# A nanobody against a DUF2750 domain-containing protein

The target, a DUF2750 domain-containing protein from Rubritalea: MTPAQREHVTSLTAAERHFHFIDKVVEHQAVWTLKKGEELLLFRDDNGKMSIPVWPHPDYAQVIAPSTWRNASVMRIDLDSFLNRTLPSCVKDDVHFLVFPVSDKKGNVVAAKDLQQELSDALENAKNKKPRTLDDLPTLPDDFIAQL

The starting nanobody, numbered sequentially along the chain: EVQLQASGGGLVQAGGSLRLSCAASGRTEEILKVAWFRQAPGKEREFVTAIIWSSGKASYTDSVKGRFTISRDNAKNTVYLEMNSLKPEDTAVYYCATQVYFSLDDDFGEKHFNYWGQGTQVTVSS

Predicted structure:
Amino acid sequence: MTPAQREHVTSLTAAERHFHFIDKVVEHQAVWTLKKGEELLLFRDDNGKMSIPVWPHPDYAQVIAPSTWRNASVMRIDLDSFLNRTLPSCVKDDVHFLVFPVSDKKGNVVAAKDLQQELSDALENAKNKKPRTLDDLPTLPDDFIAQL
Amino acid sequence: EVQLQASGGGLVQAGGSLRLSCAASGRTEEILKVAWFRQAPGKEREFVTAIIWSSGKASYTDSVKGRFTISRDNAKNTVYLEMNSLKPEDTAVYYCATQVYFSLDDDFGEKHFNYWGQGTQVTVSS
Repeated sequence: MTPAQREHVTSLTAAERHFHFIDKVVEHQAVWTLKKGEELLLFRDDNGKMSIPVWPHPDYAQVIAPSTWRNASVMRIDLDSFLNRTLPSCVKDDVHFLVFPVSDKKGNVVAAKDLQQELSDALENAKNKKPRTLDDLPTLPDDFIAQL
Repeated sequence: EVQLQASGGGLVQAGGSLRLSCAASGRTEEILKVAWFRQAPGKEREFVTAIIWSSGKASYTDSVKGRFTISRDNAKNTVYLEMNSLKPEDTAVYYCATQVYFSLDDDFGEKHFNYWGQGTQVTVSS
């Protein structure tokens, strides 16, 4: 990731990153997170909730892997597995999601049940080709992250 | 790293009560769940109960349901196990353990628990 790409991502709001996350996860059918061995990493958010960080692309995850997540590696979860296995397990364990955090900005914190509903709605809209109501918000170009 | 200290065990007559404590120190912000396991002489260690740190939701193995209550005190980073109507079959070393990583398995297997206390002996006389 170039310095210019990093600066652009960090200039986005949490809402802009959240919208981009939903859009790209549906488009690419995958979610990226952090792991150590076979386990997903967790951290406590500012509201005291245990959260899993998630990104729409592995390059963004690499930017936010701070020293507190030493030895963590980026893990791809296909969307089907995320919806049908990961999210239900997180609902059971009261685990939330931190959507698309960047170095000095945290993302939206979303309950697993709400994220499940949002992704399910976005998948249904993609099948029906409905336009999104936040279509004026900028999206990250795919070529912007391919340099890594 | 999380360090755990279990205490409160002892000798009690059948039908009696005990309260166990599990005090956590170190990187306690990483705790997802705290569980109690027990090991009777000559038997494998078994799951007893767990509490989700953030929500306070509890799960119990069938043999203790209605008799045992797990609770937490976030200010003291301590989990309690209130054991009532104790039976000789409850005699065991009781261990507290923490899970700090998320697992997709939906059981309470020992392999999911990352840090363990030393254990405290509970003996229930008939």

Every structure and outcome here is a prediction, and none rests on a binding measurement.

## CDR3 at the target's helix

L104W is inferior to the starting design by the score. The binder's Leu104, in CDR3, rests against Thr86 on a target helix. With tryptophan the complex cannot be modelled reliably, perhaps because the indole is too bulky.

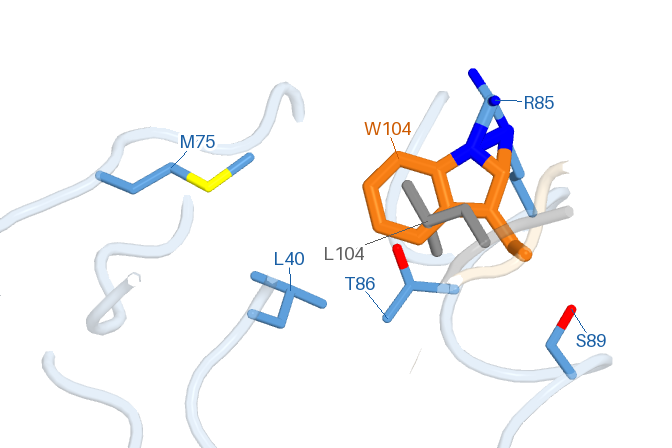
L104W near target Arg85, Thr86 and Ser89, with the old side chain gray, the new one orange and the target's residues blue. In every panel, a dashed line is a polar contact in that particular model; the discussion ignores those that don't recur across predictions.

L32G/L104M is disfavored by the calculation, so the starting design remains the parent. Glycine removes the CDR1 side chain that lies against target Leu42, while methionine puts a more flexible chain in place of the leucine at Thr86. No dependable pose emerges, and either substitution could be responsible.

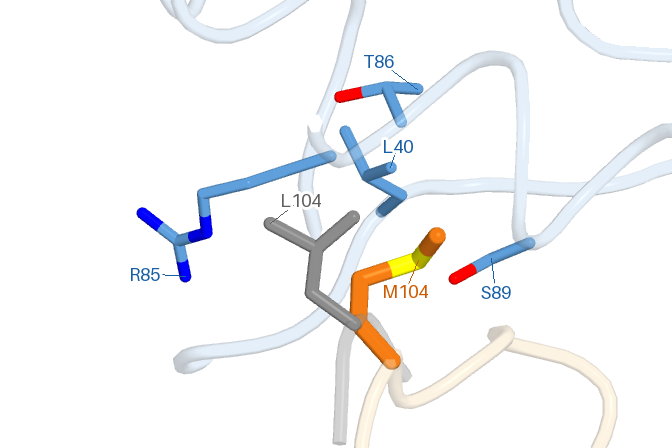
L104M near target Leu40, Arg85, Thr86 and Ser89.

## CDR1 and CDR2 around the target's strands

S54D is strongly favored and becomes the parent. In CDR2, Ser54 hydrogen-bonds to target Asp94, whereas aspartate forms a salt bridge with target Arg44. The binder's Glu29 and Ile31 also gain backbone hydrogen bonds to that arginine. Together these seem to outweigh having a like charge near Asp94.

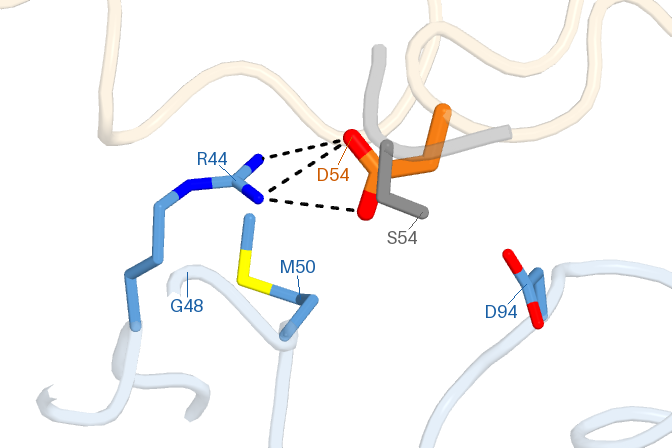
S54D with target Arg44, Gly48, Met50 and Asp94.

Next door, S55D is expected to hurt badly. Ser55 sits against target Asp94, and the variant has no trustworthy pose. Repulsion from a second carboxylate near Asp94 is a plausible cause.

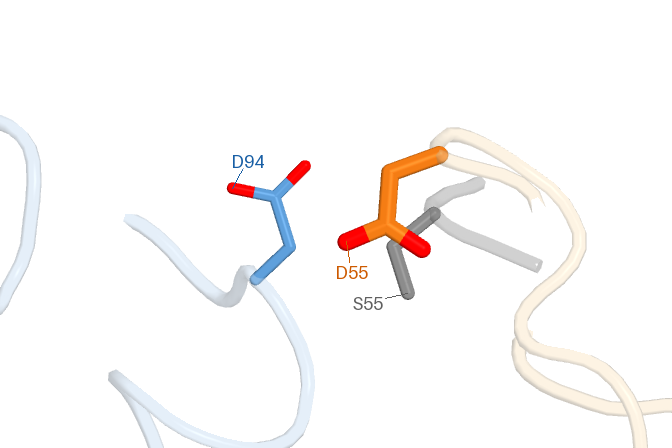
S55D beside target Asp94.

By the score, I31L is far inferior. Ile31 of CDR1 makes a backbone hydrogen bond to target Arg44, which leucine could in principle keep, yet the binder is no longer placed with confidence. The contacts do not explain this.

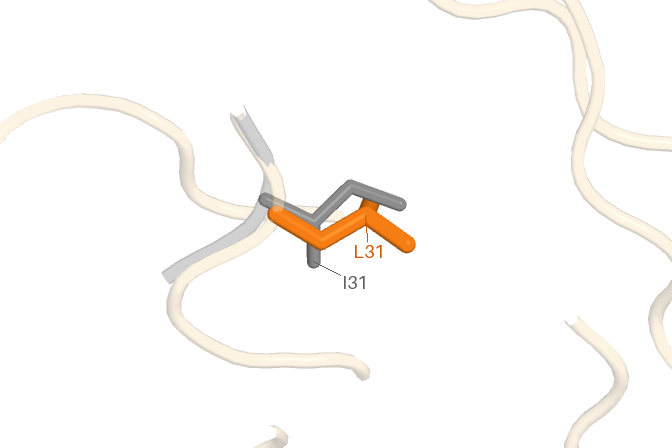
I31L, with no target residue close enough to draw.

The calculation heavily disfavors L32P/Y101G. In the parent, Leu32 touches target Leu42, and Tyr101 of CDR3 lies along target Lys36 and Glu39. The variant yields no reliable complex. Proline constrains the backbone and glycine deletes an aromatic ring, but their effects cannot be separated.

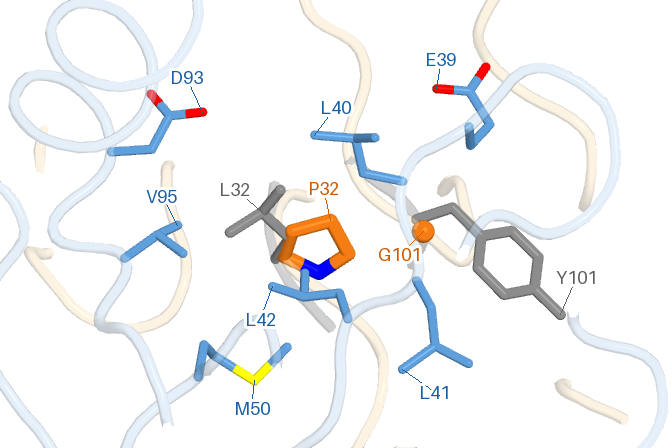
L32P/Y101G with target Glu39, Leu40, Leu41, Leu42 and Met50.

D54E is expected to hurt a great deal. Glutamate keeps the charge with which Asp54 pairs with target Arg44, but the pose becomes uncertain. The extra methylene may misplace the carboxylate between Arg44 and Asp94.

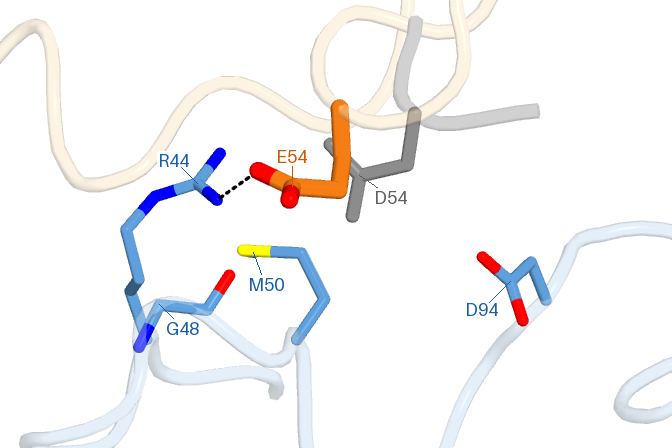
D54E with target Arg44, Met50 and Asp94.

L32R is markedly inferior by the score, and no convincing complex is found. It replaces a nonpolar contact with target Leu42 by a long, charged side chain, which probably suits this hydrophobic spot poorly.

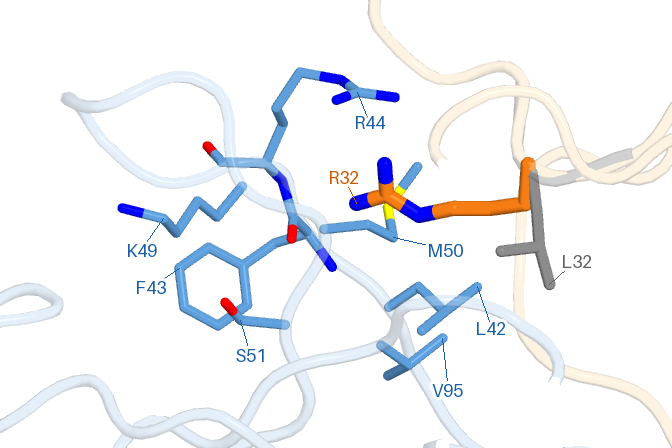
L32R laid onto the parent's pose, near target Leu42, Arg44, Met50 and Val95.

D54Y, too, is strongly disfavored. Tyrosine cannot make the salt bridge to target Arg44, and the variant's placement is unreliable. Since serine and aspartate both give a pose while glutamate and tyrosine do not, position 54 may need a short side chain. S54D is still the parent.

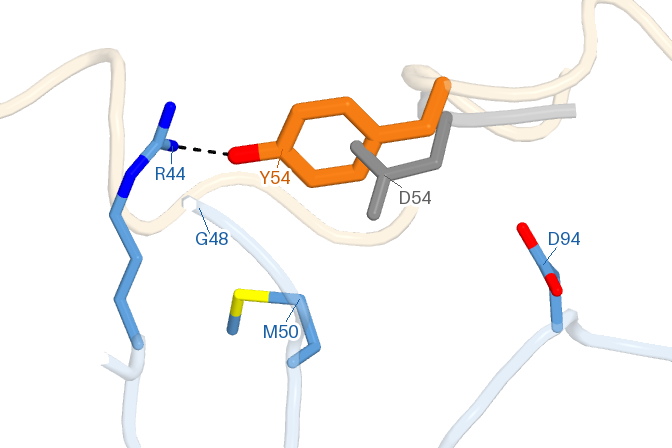
D54Y with target Arg44, Gly48, Met50 and Asp94.

## The hydrophobic patch and its rim

I52L/F102V is superior by the score and is carried forward. Binder residue 52, in CDR2, touches target Asp93 before and after. In CDR3, Phe102 contacts target Leu40, Leu42, Ile52, Ser89, Cys90, Asp93 and Val95, and makes a backbone-to-backbone hydrogen bond with Leu40. Valine keeps only Leu42, Ser89 and Cys90.

The neighbors rearrange as well. Leu32 moves from target Leu42 to Met50 and Asp93, Ser103 gains a backbone hydrogen bond to target Ser89, and Tyr101 leaves target Lys36. Asp54 is no longer close to target Asp94. That relief of repulsion may contribute, but neither substitution can be credited alone.

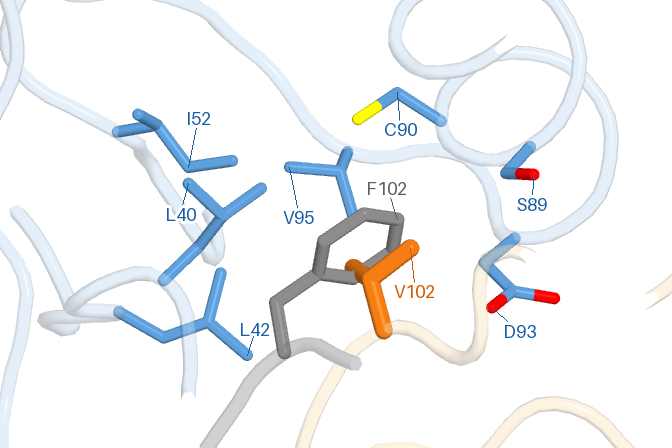
F102V with target Leu40, Leu42, Ile52, Ser89, Cys90 and Val95.

L32F/V102F is expected to help, and it becomes the parent. Phe32 keeps the leucine's contacts with target Met50 and Asp93 and adds Leu42 and Val95. Phe102 recovers all its earlier contacts, including the hydrogen bond to target Leu40. The two rings plausibly cover this largely nonpolar patch better than the smaller side chains, though their shares are unknown.

Around them, Tyr101 returns to target Lys36, Leu104 meets target Thr86, and His112 of CDR3 hydrogen-bonds to target Glu39. Ser103 gives up its bond to Ser89.

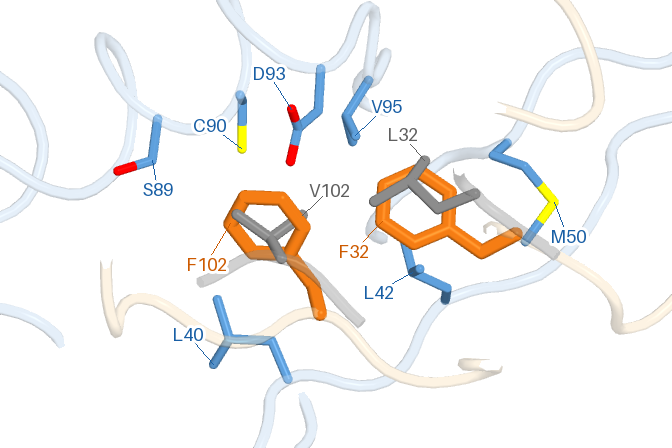
L32F/V102F with target Leu40, Leu42, Met50, Cys90, Asp93 and Val95.

L52I/G109L is about level with the parent by the score and is not kept. Isoleucine touches target Asp93 just as leucine does, and position 109, in CDR3, makes no persistent target contact as either residue.

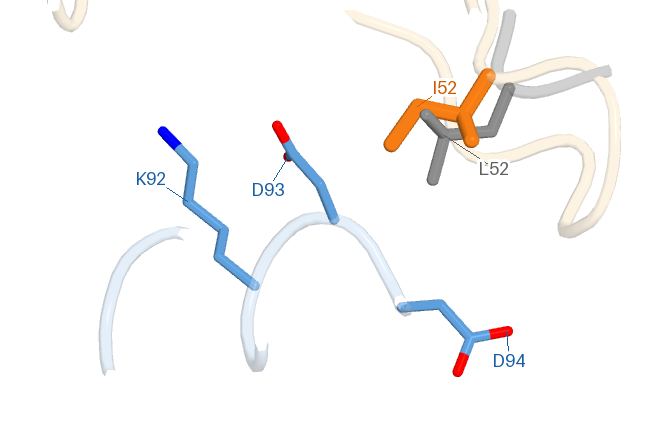
L52I near target Lys92, Asp93 and Asp94.

## The edges of the interface

The calculation strongly disfavors I31S/H112M. Ser31 retains the backbone hydrogen bond to target Arg44, but Met112 only grazes target Glu39, losing the histidine's hydrogen bond. The binder's Asn114 bonds to Glu39 instead, and Leu52 gains contact with target Asp94. The loss of His112 may matter, but so may that of Ile31, where even leucine is costly.

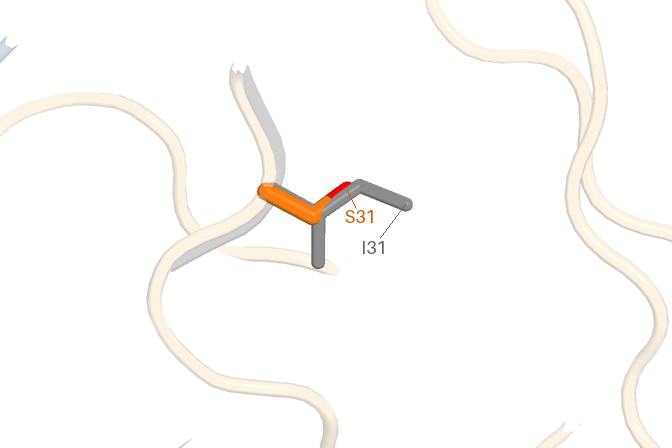
I31S, with no target residue within drawing range.

G109L alone is expected to make little difference, and the parent stays. Neither glycine nor leucine engages the target steadily. This also suggests that L52I is close to neutral in the earlier pair.

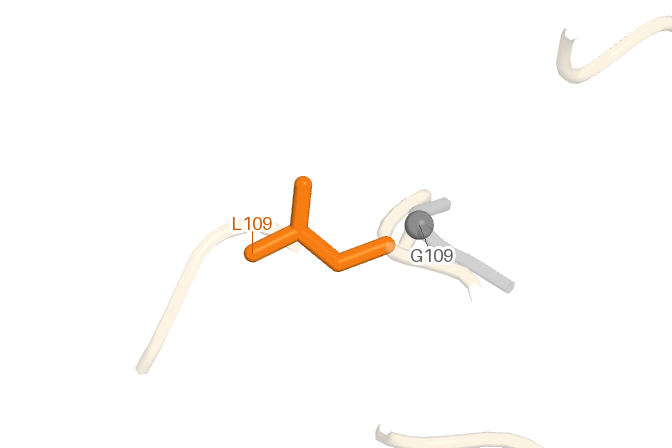
G109L, with no target residue near enough to show.

F32L/L52M is far inferior by the score. Leu32 holds target Leu42 and Met50 but loses the ring's contacts with Asp93 and Val95, while Met52 still touches target Asp93. The contacts point toward position 32, although leucine serves there in earlier parents and methionine is not tested alone.

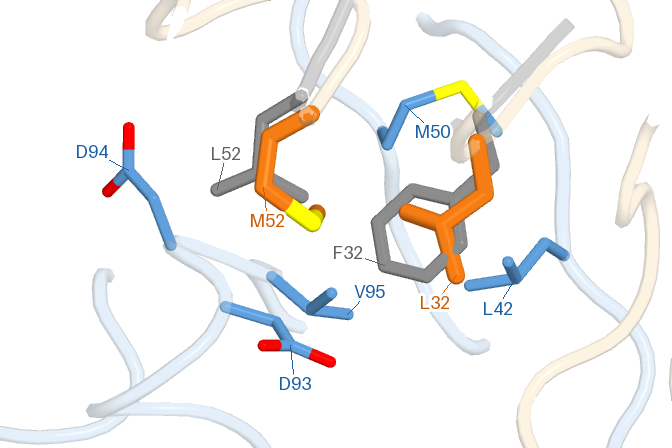
F32L/L52M with target Leu42, Met50, Asp93, Asp94 and Val95.

D54S/G109L is neither favored nor disfavored by the calculation, and it is not adopted. Serine gives up the salt bridge to target Arg44 and only brushes Gly48 and Asp94, while Leu109 again has no lasting contact. As G109L is neutral alone, the salt bridge appears dispensable in this parent, despite the large earlier gain from S54D. The fuller hydrophobic packing may now hold the pose without it.

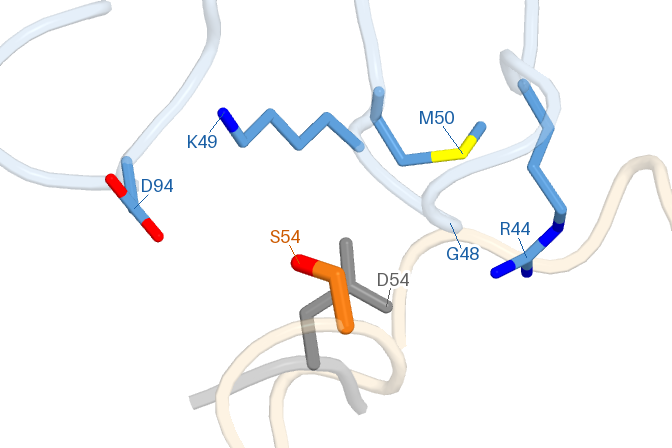
D54S with target Arg44, Gly48 and Asp94.

Y101W/F102W is expected to hurt severely. It enlarges both the ring lying along target Lys36 and Glu39 and the ring seated among target Leu40, Leu42 and Cys90, and no credible pose results. Crowding is a reasonable guess, at either position or both.

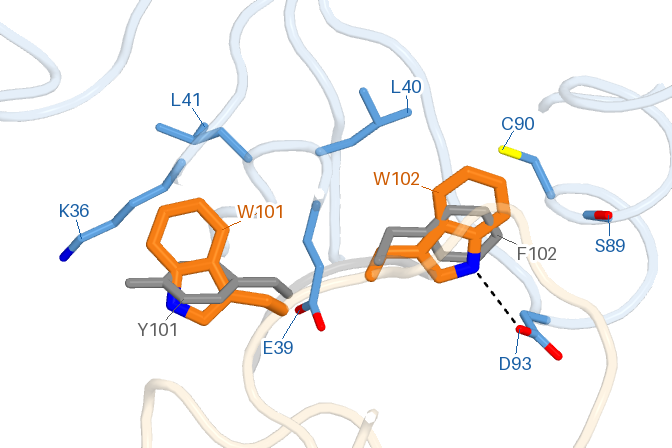
Y101W/F102W with target Lys36, Glu39, Leu40, Leu41 and Cys90.

## What this target wants

The best design overall carries L32F/I52L/S54D relative to the start. It is far superior by the score, and its interface is predicted with confidence.

Its sequence: EVQLQASGGGLVQAGGSLRLSCAASGRTEEIFKVAWFRQAPGKEREFVTAILWDSGKASYTDSVKGRFTISRDNAKNTVYLEMNSLKPEDTAVYYCATQVYFSLDDDFGEKHFNYWGQGTQVTVSS

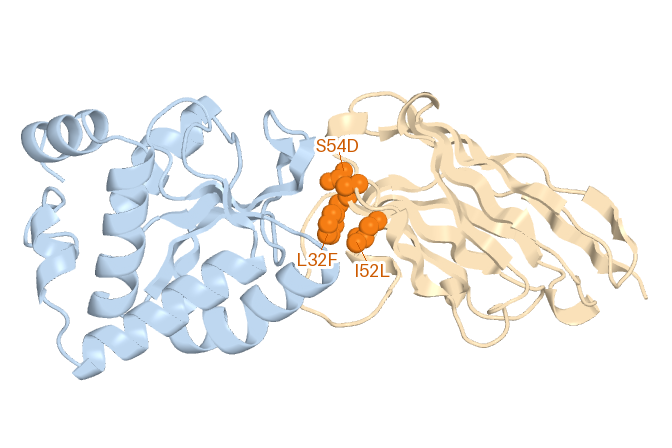
The final complex, with the target pale blue, the binder pale orange and the side chains that differ from the start as orange spheres.

The predictions favor a hydrophobic center, with binder Phe32 and Phe102 sharing target Leu42, Asp93 and Val95. Phe32 also reaches Met50, while Phe102 extends to Leu40, Ile52 and Cys90. Valine at 102 is workable in one combination, but the best design has both rings. Leucine or isoleucine suits binder position 52, against target Asp93, and Leu104 fits against the target's Arg85 and Thr86.

Polar contacts surround that center. Target Arg44 takes backbone hydrogen bonds from binder Glu29 and Ile31 and a salt bridge from Asp54. Position 54 appears to need a short side chain, with aspartate much preferred early and serine about equal later. Binder Tyr101 and His112 attend to target Glu39. Binder Lys33 pairs with target Asp93 and binder Asp106 with target Lys92, though neither is varied. Position 109 accepts glycine or leucine alike.

The calculations argue against arginine at binder position 32, glutamate or tyrosine at 54, aspartate at 55, leucine at 31 and tryptophan at 104. They also disfavor the pairs L32G/L104M, L32P/Y101G, I31S/H112M, F32L/L52M and Y101W/F102W, without showing which member of each is responsible.